# Side-chain replacements in a nanobody against a Parabacteroides nucleotidyltransferase family protein

Target sequence: MKSLQEIIEILRIYKQETSTKYGIRKLGIFGSVARGEQTPNSDLDIFVDIQVPNPYILGDIHDDLEERTGYKIDLLRLRDNLNSLLYKNIQKDGILV

Starting nanobody: QVQLVESGGGLVQPGGSLRLSCAASGSTSSIFTMGWYRQAPGEQRESVASMNRRGYAKYADSVKGRFTISRDNAKNTVALQMNSLKPEDTAVYYCHAFDLTPDSHPDYWGQGTQVTVSS

Folding the sequences together gives this model.
Amino acid sequence: MKSLQEIIEILRIYKQETSTKYGIRKLGIFGSVARGEQTPNSDLDIFVDIQVPNPYILGDIHDDLEERTGYKIDLLRLRDNLNSLLYKNIQKDGILV
Amino acid sequence: QVQLVESGGGLVQPGGSLRLSCAASGSTSSIFTMGWYRQAPGEQRESVASMNRRGYAKYADSVKGRFTISRDNAKNTVALQMNSLKPEDTAVYYCHAFDLTPDSHPDYWGQGTQVTVSS
């Protein structure tokens, strides 16, 4: 089970390597892993902001992050007018890499 | 809407120190991160340091160990302590805030403050 700091570093490197390719403007974690409350079977909750929304790009990011982190990835795209508890949870717990 | 006001720039000799400060005002309750970017003439604007609301800091590799970011969430201020300054640190430094609301996620920028490192 990776530490929070290890996960952050993996994502930072990933963002640096792929941000131009995929148009990634923001990348971060939230949820139980961001709180340090993960179990061995916890999903890694990730939020991403991309310049041009594309389900193939999101799929590639999801698969890349599963491979690099070894966690099951729960990927959320940030978008306008998404009024939900998810924004509150990201505000409360989120860490932008 | 958020307004950012920087201070603390100036002229300093190599090896010297400066402290930049930035205050956010307006609708500040949804500010998620605050930090600093810089831009030298003819260069792209680059991230220098930022801090999440939880206090997680990140730094550009070129400034690690020399610069320290701090943030006061109650006052909505962020500061950058810059030590061991080099001529290559010469740039306009911009305060930056990432706001996250249910409706939008805009970036806000200050007007910039000049830092010049020269003999």

The site on this Parabacteroides protein spans helical residues such as Ile8, Arg12, Ile90 and Gln91, strand residues Lys26, Phe47 and Asp49, and loops around Leu78 and Ile95. Numbering runs sequentially along each chain, without an antibody scheme.

All structures and binding effects here are computed, not measured in a laboratory. Each variant is built on and compared with the incumbent, the best design so far.

## S30N

Problem: Is the S30N variant predicted to be the better binder?

Solution: No, it is predicted to be far worse. In CDR1, the binder's Ser30 hydrogen-bonds through its backbone to target Gln91. With asparagine, the model cannot place the nanobody reliably. A larger side chain may disturb the loop, though no contacts are available to confirm this.

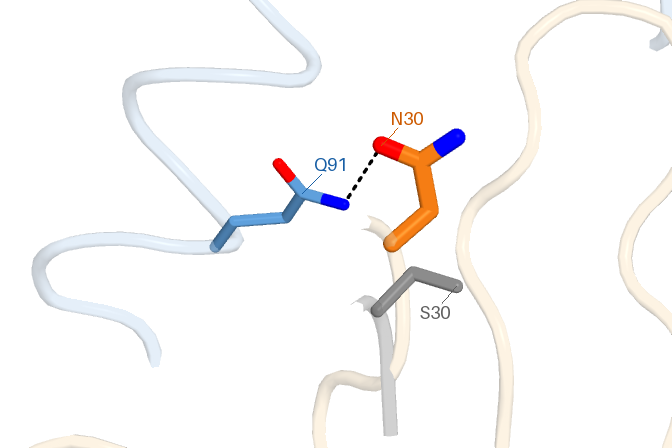
S30N beside target Gln91, with the old side chain gray, the new one orange and the target blue. Only one of the repeated predictions is pictured each time, with dashes for its possible hydrogen bonds; the text goes by what most predictions agree on, which may be fewer bonds.

## S30D

Problem: Which is predicted to bind more strongly, S30D or the incumbent?

Solution: The incumbent, by a wide margin. Aspartate also leaves the binding mode uncertain, so the bond to target Gln91 cannot be traced. Since neutral asparagine fares similarly, size or backbone preference is a likelier cause than charge.

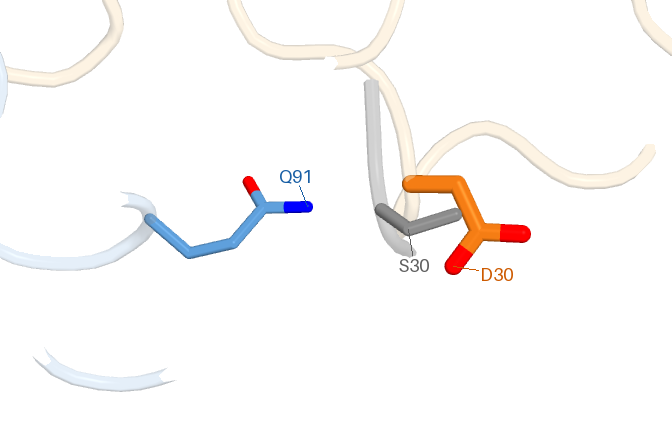
S30D beside target Gln91.

## Y56T

Problem: What is the expected binding outcome of Y56T?

Solution: Probably greatly diminished binding. The binder's Tyr56, in CDR2, rests against target Ile8 and Ile95, whereas the threonine variant yields no dependable complex. Threonine is plausibly too short to cover these hydrophobic side chains.

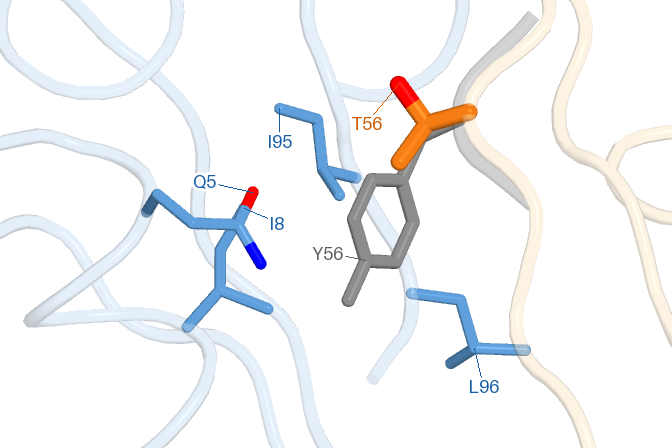
Y56T laid onto the earlier design's pose, near target Gln5, Ile8, Ile95 and Leu96.

## D107N

Problem: Does D107N weaken predicted binding?

Solution: Yes, severely. The binder's Asp107, in CDR3, forms a salt bridge with target Lys26, and with asparagine no convincing arrangement emerges. The replacement keeps the shape but removes the charge, which suggests that the charge matters.

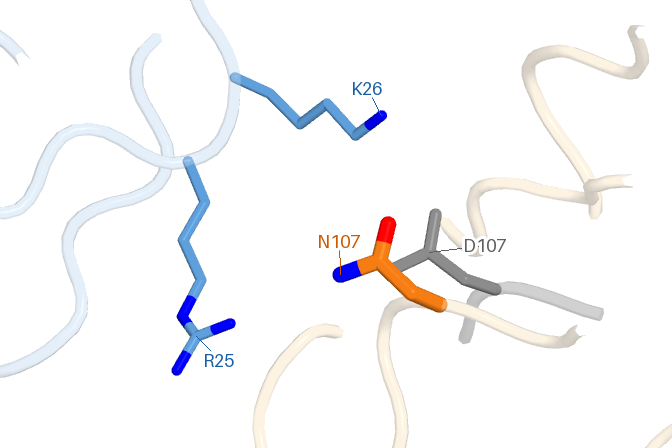
D107N near target Arg25 and Lys26.

## F32L

Problem: Is the F32L variant predicted to be the better binder?

Solution: Yes, it is predicted to be better and becomes the incumbent. The binder's Phe32, in CDR1, touches target Phe47, Ile90, Gln91 and Gly94. Leucine keeps all but Phe47.

CDR2 adjusts as well. Binder Arg53 meets target Gln91, while binder Arg54 reaches target Arg35 and trades a hydrogen bond to the backbone of target Asp93 for a salt bridge with that residue. Binder Lys58 loses its bond to the target's Val97 backbone but escapes the like charge of target Lys15. The smaller leucine may let the loops seat more comfortably.

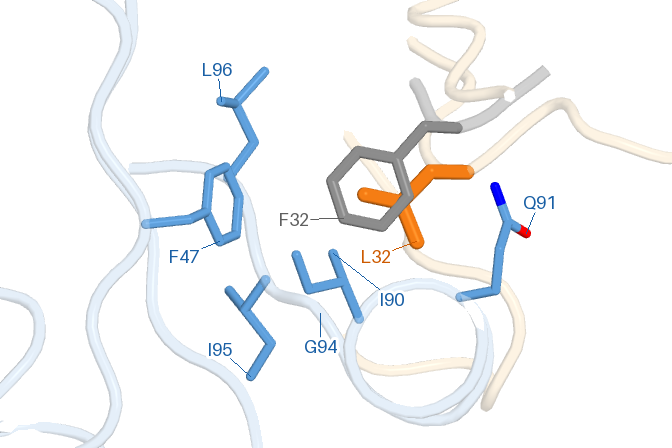
F32L among target Phe47, Ile90, Gln91, Gly94, Ile95 and Leu96.

## Y56I

Problem: Which is predicted to bind more strongly, Y56I or the incumbent?

Solution: The incumbent. Its Tyr56 lies against target Leu4 and Ile95, but isoleucine reaches only Ile95. Binder Arg53 also leaves target Gln91, while framework Asp61 gains a salt bridge with target Arg12 and approaches the like-charged target Glu9. Taken with threonine, this suggests that the position needs the ring's reach as well as hydrophobicity.

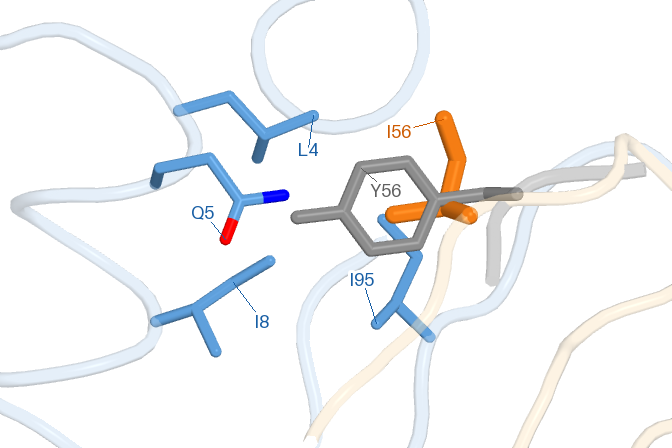
Y56I near target Leu4, Gln5, Ile8 and Ile95.

## S30N with Leu32 present

Problem: What is the expected binding outcome of S30N on this incumbent?

Solution: Probably greatly diminished binding. Asn30 hydrogen-bonds to target Gln91 through its side chain, replacing serine's backbone bond. In CDR3, Leu100 then touches Gln91 but loses its own backbone bond to it, and Pro102 loses its backbone pairing with target Asn81 and Leu82. Binder Asp103 gains contact with target Asp80. The larger residue appears to unsettle a network shared by CDR1 and CDR3.

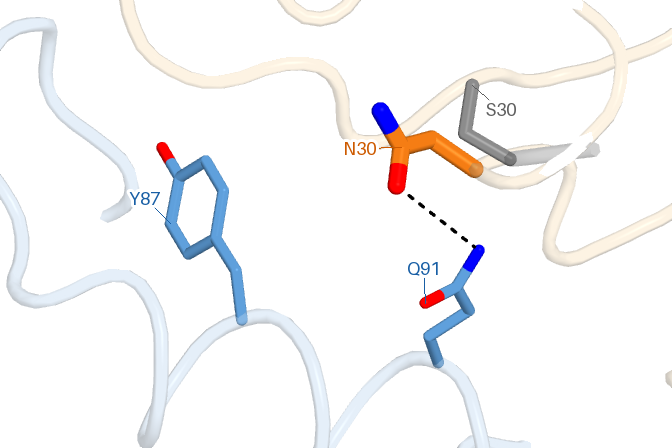
S30N near target Tyr87 and Gln91.

## H105F

Problem: Does H105F weaken predicted binding?

Solution: Yes, and the incumbent stays. The binder's His105, in CDR3, sits against target Asp49, Leu78 and Arg79 and hydrogen-bonds to Asp49. Phenylalanine has no polar side-chain atom and keeps only Leu78 and Arg79.

Elsewhere, target Gln91 exchanges bonds to the backbones of binder Ser30 and Leu100 for one to Ser29. Leu100 instead leans on Gln91 and bonds to target Tyr87, while binder Leu32 leaves target Ile90. Either the lost Asp49 contact or this reshuffling could be responsible.

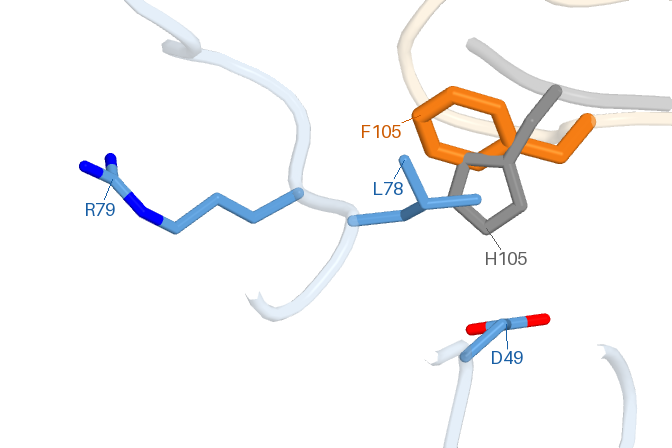
H105F beside target Asp49, Leu78 and Arg79.

## L32F, Y56V and D107N

Problem: Is the variant combining L32F, Y56V and D107N predicted to be the better binder?

Solution: No, it is predicted to be far worse. In the incumbent, Leu32 meets target Ile90, Gln91 and Gly94, Tyr56 meets target Leu4 and Ile95, and Asp107 pairs with target Lys26. The variant has no trustworthy placement. Each replacement resembles or repeats a change that was unfavorable alone, so none can be singled out.

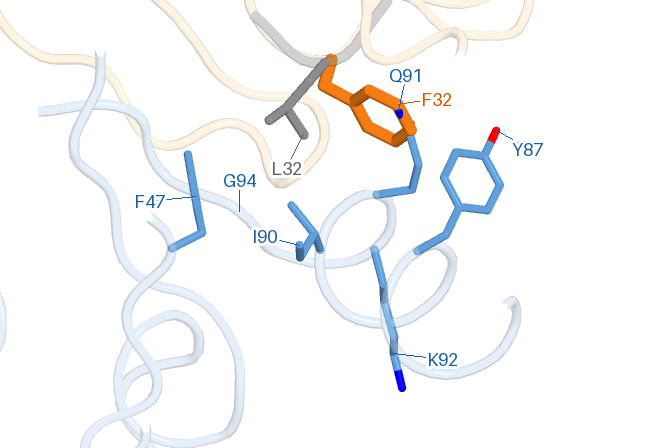
L32F, with the variant laid onto the earlier design's pose, near target Phe47, Ile90, Gln91 and Gly94.

## K58V

Problem: Which is predicted to bind more strongly, K58V or the incumbent?

Solution: The variant appears stronger and becomes the incumbent. The binder's Lys58, in CDR2, only grazes target Ile8, Leu96 and Val97. Valine settles against target Ile8 and Arg12. A compact nonpolar group probably suits this helix surface better than a flexible positive one near an arginine.

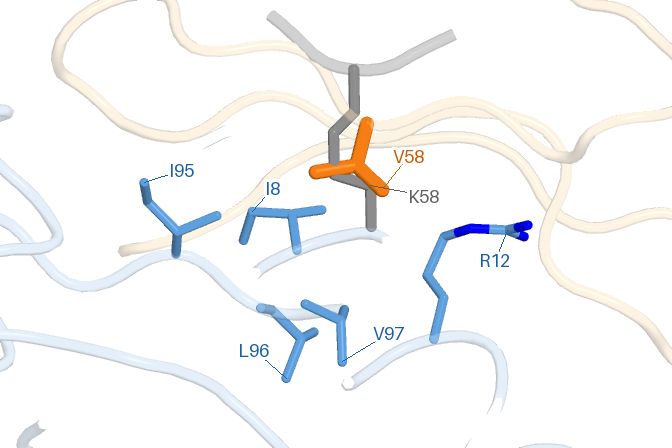
K58V near target Ile8, Arg12, Ile95, Leu96 and Val97.

## T101S, H105F and P106E

Problem: What is the expected binding outcome of T101S, H105F and P106E together?

Solution: Probably improved binding, so all of these CDR3 replacements are carried forward. Binder Ser101 just brushes target Tyr87, as threonine does, and neither proline nor glutamate at 106 has a lasting target contact. Phe105 gives up histidine's hydrogen bond to target Asp49 but lies against Asp49, Leu78 and Arg79.

The contacts do not explain the gain. H105F alone is unfavorable in an earlier background, so the neighboring replacements or Val58 may change how the ring fits, but none can take individual credit.

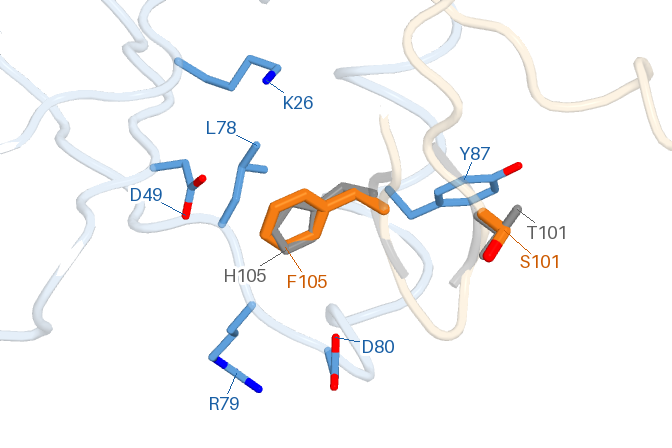
H105F and T101S near target Lys26, Asp49, Leu78, Arg79, Asp80 and Tyr87.

## I31L

Problem: Does I31L weaken predicted binding?

Solution: No, it is essentially unchanged, and the incumbent stays. The binder's Ile31, in CDR1, makes only glancing contact with target Gln91, and leucine does the same. This peripheral position seems to accept either shape.

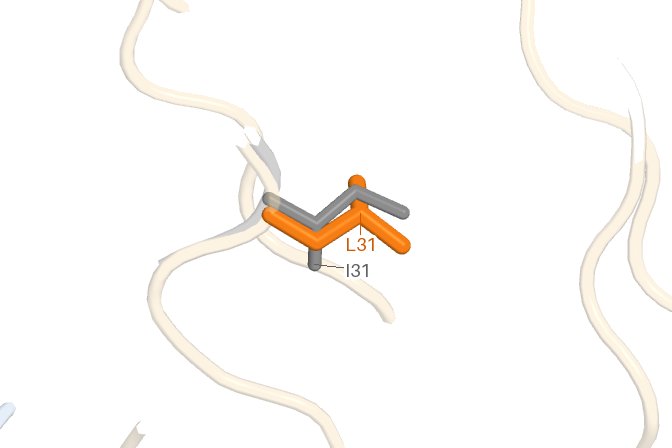
I31L, with no target residue close enough to be drawn.

## L32F

Problem: Is the L32F variant predicted to be the better binder?

Solution: No, it is predicted to be worse. Phenylalanine keeps leucine's contacts with target Ile90, Gln91 and Gly94 and adds Phe47, but binder Asn52 loses its hydrogen bond to the target's Asp93 backbone. As in the earlier comparison, the ring touches more of the target yet seems to compromise the fit of CDR2.

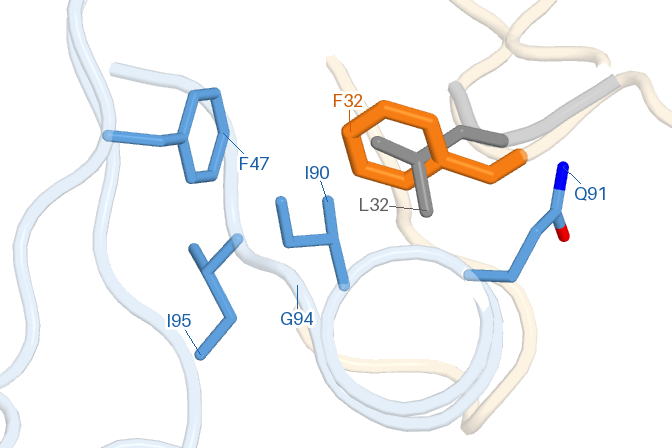
L32F among target Phe47, Ile90, Gln91, Gly94 and Ile95.

## F98V

Problem: Which is predicted to bind more strongly, F98V or the incumbent?

Solution: The incumbent. Its Phe98, in CDR3, spans target Lys26, Leu78 and Leu96, while valine falls short of Leu78. Binder Leu32 replaces Thr33 against target Leu96, and binder Phe105 shifts from target Arg79 to Lys26. These movements suggest a gap that the neighbors fill imperfectly.

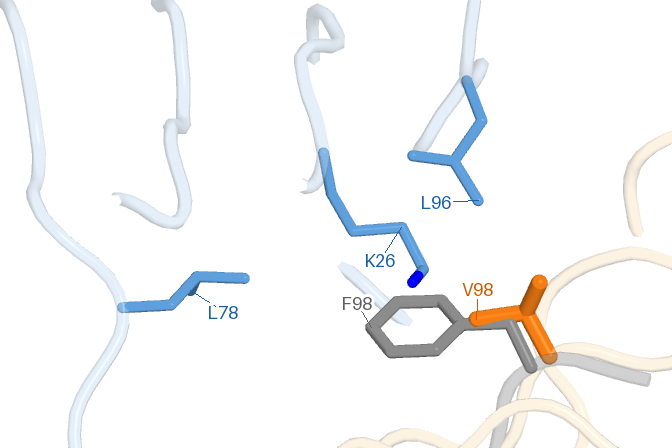
F98V beside target Lys26, Leu78 and Leu96.

## I31A

Problem: What is the expected binding outcome of I31A?

Solution: Probably diminished binding. Alanine loses isoleucine's faint contact with target Gln91, and the adjacent binder Leu32 no longer reaches target Gly94. Since leucine is tolerated at 31, bulk here may help to hold CDR1 in shape.

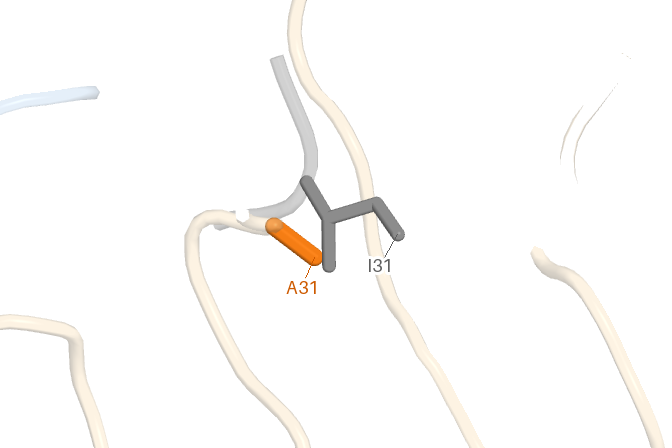
I31A, with no target residue close enough to be drawn.

## F105W

Problem: Does F105W weaken predicted binding?

Solution: No, it is about the same, so Phe105 stays. Tryptophan keeps the contacts with target Asp49, Leu78 and Arg79 and adds a hydrogen bond to Asp49. Binder Leu100 gains target Leu78, and binder Pro102 pairs its backbone with that of target Asn81. These additions bring no clear predicted benefit, so the Asp49 bond seems dispensable in this loop.

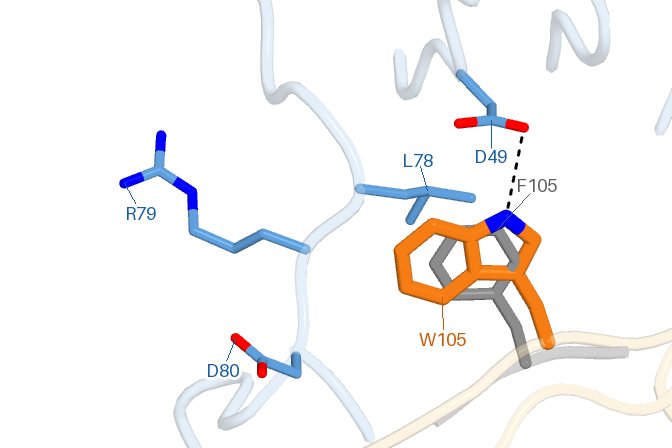
F105W near target Asp49, Leu78, Arg79 and Asp80.

## The resulting design

The best design carries F32L, K58V, T101S, H105F and P106E. It is predicted to bind far better than the starting nanobody, with a confidently modelled interface.

Final sequence: QVQLVESGGGLVQPGGSLRLSCAASGSTSSILTMGWYRQAPGEQRESVASMNRRGYAVYADSVKGRFTISRDNAKNTVALQMNSLKPEDTAVYYCHAFDLSPDSFEDYWGQGTQVTVSS

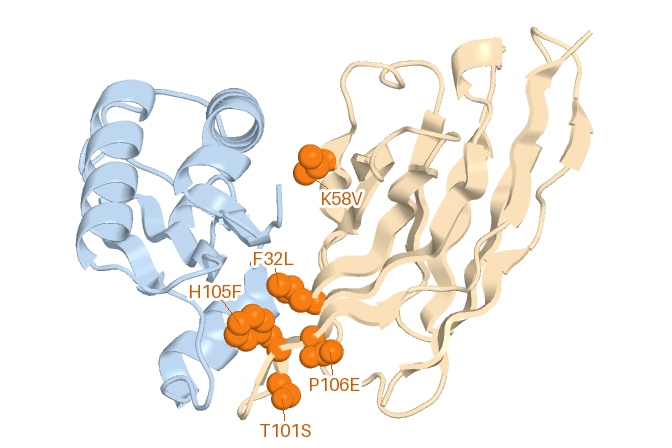
The whole final complex, with the target pale blue, the binder pale orange and side chains that differ from the start as orange spheres.

## What this target wants from a binder

In CDR1, the predictions favor a small serine at binder position 30, whose backbone bonds to target Gln91, a bulky aliphatic residue at 31, and leucine at 32 against target Ile90, Gln91 and Gly94.

In CDR2, they favor tyrosine at 56 across target Leu4, Ile8 and Ile95, and valine at 58 against target Ile8 and Arg12. Binder Asn52 and Arg54 also engage target Asp93, though neither is varied.

In CDR3, they favor phenylalanine at 98 over target Lys26, Leu78 and Leu96, and a negative charge at 107 for Lys26. Phenylalanine or tryptophan at 105 suits target Asp49, Leu78 and Arg79 when Val58, Ser101 and Glu106 are present. The binder's backbone at 100, 102 and 103 bonds to target Gln91, Leu82 and Asn81, respectively.

The predictions disfavor asparagine or aspartate at 30, alanine at 31, phenylalanine at 32, shorter branched residues at 56 or 98, neutral asparagine at 107, and H105F made alone. An added contact is no assurance of stronger predicted binding, especially when it displaces others.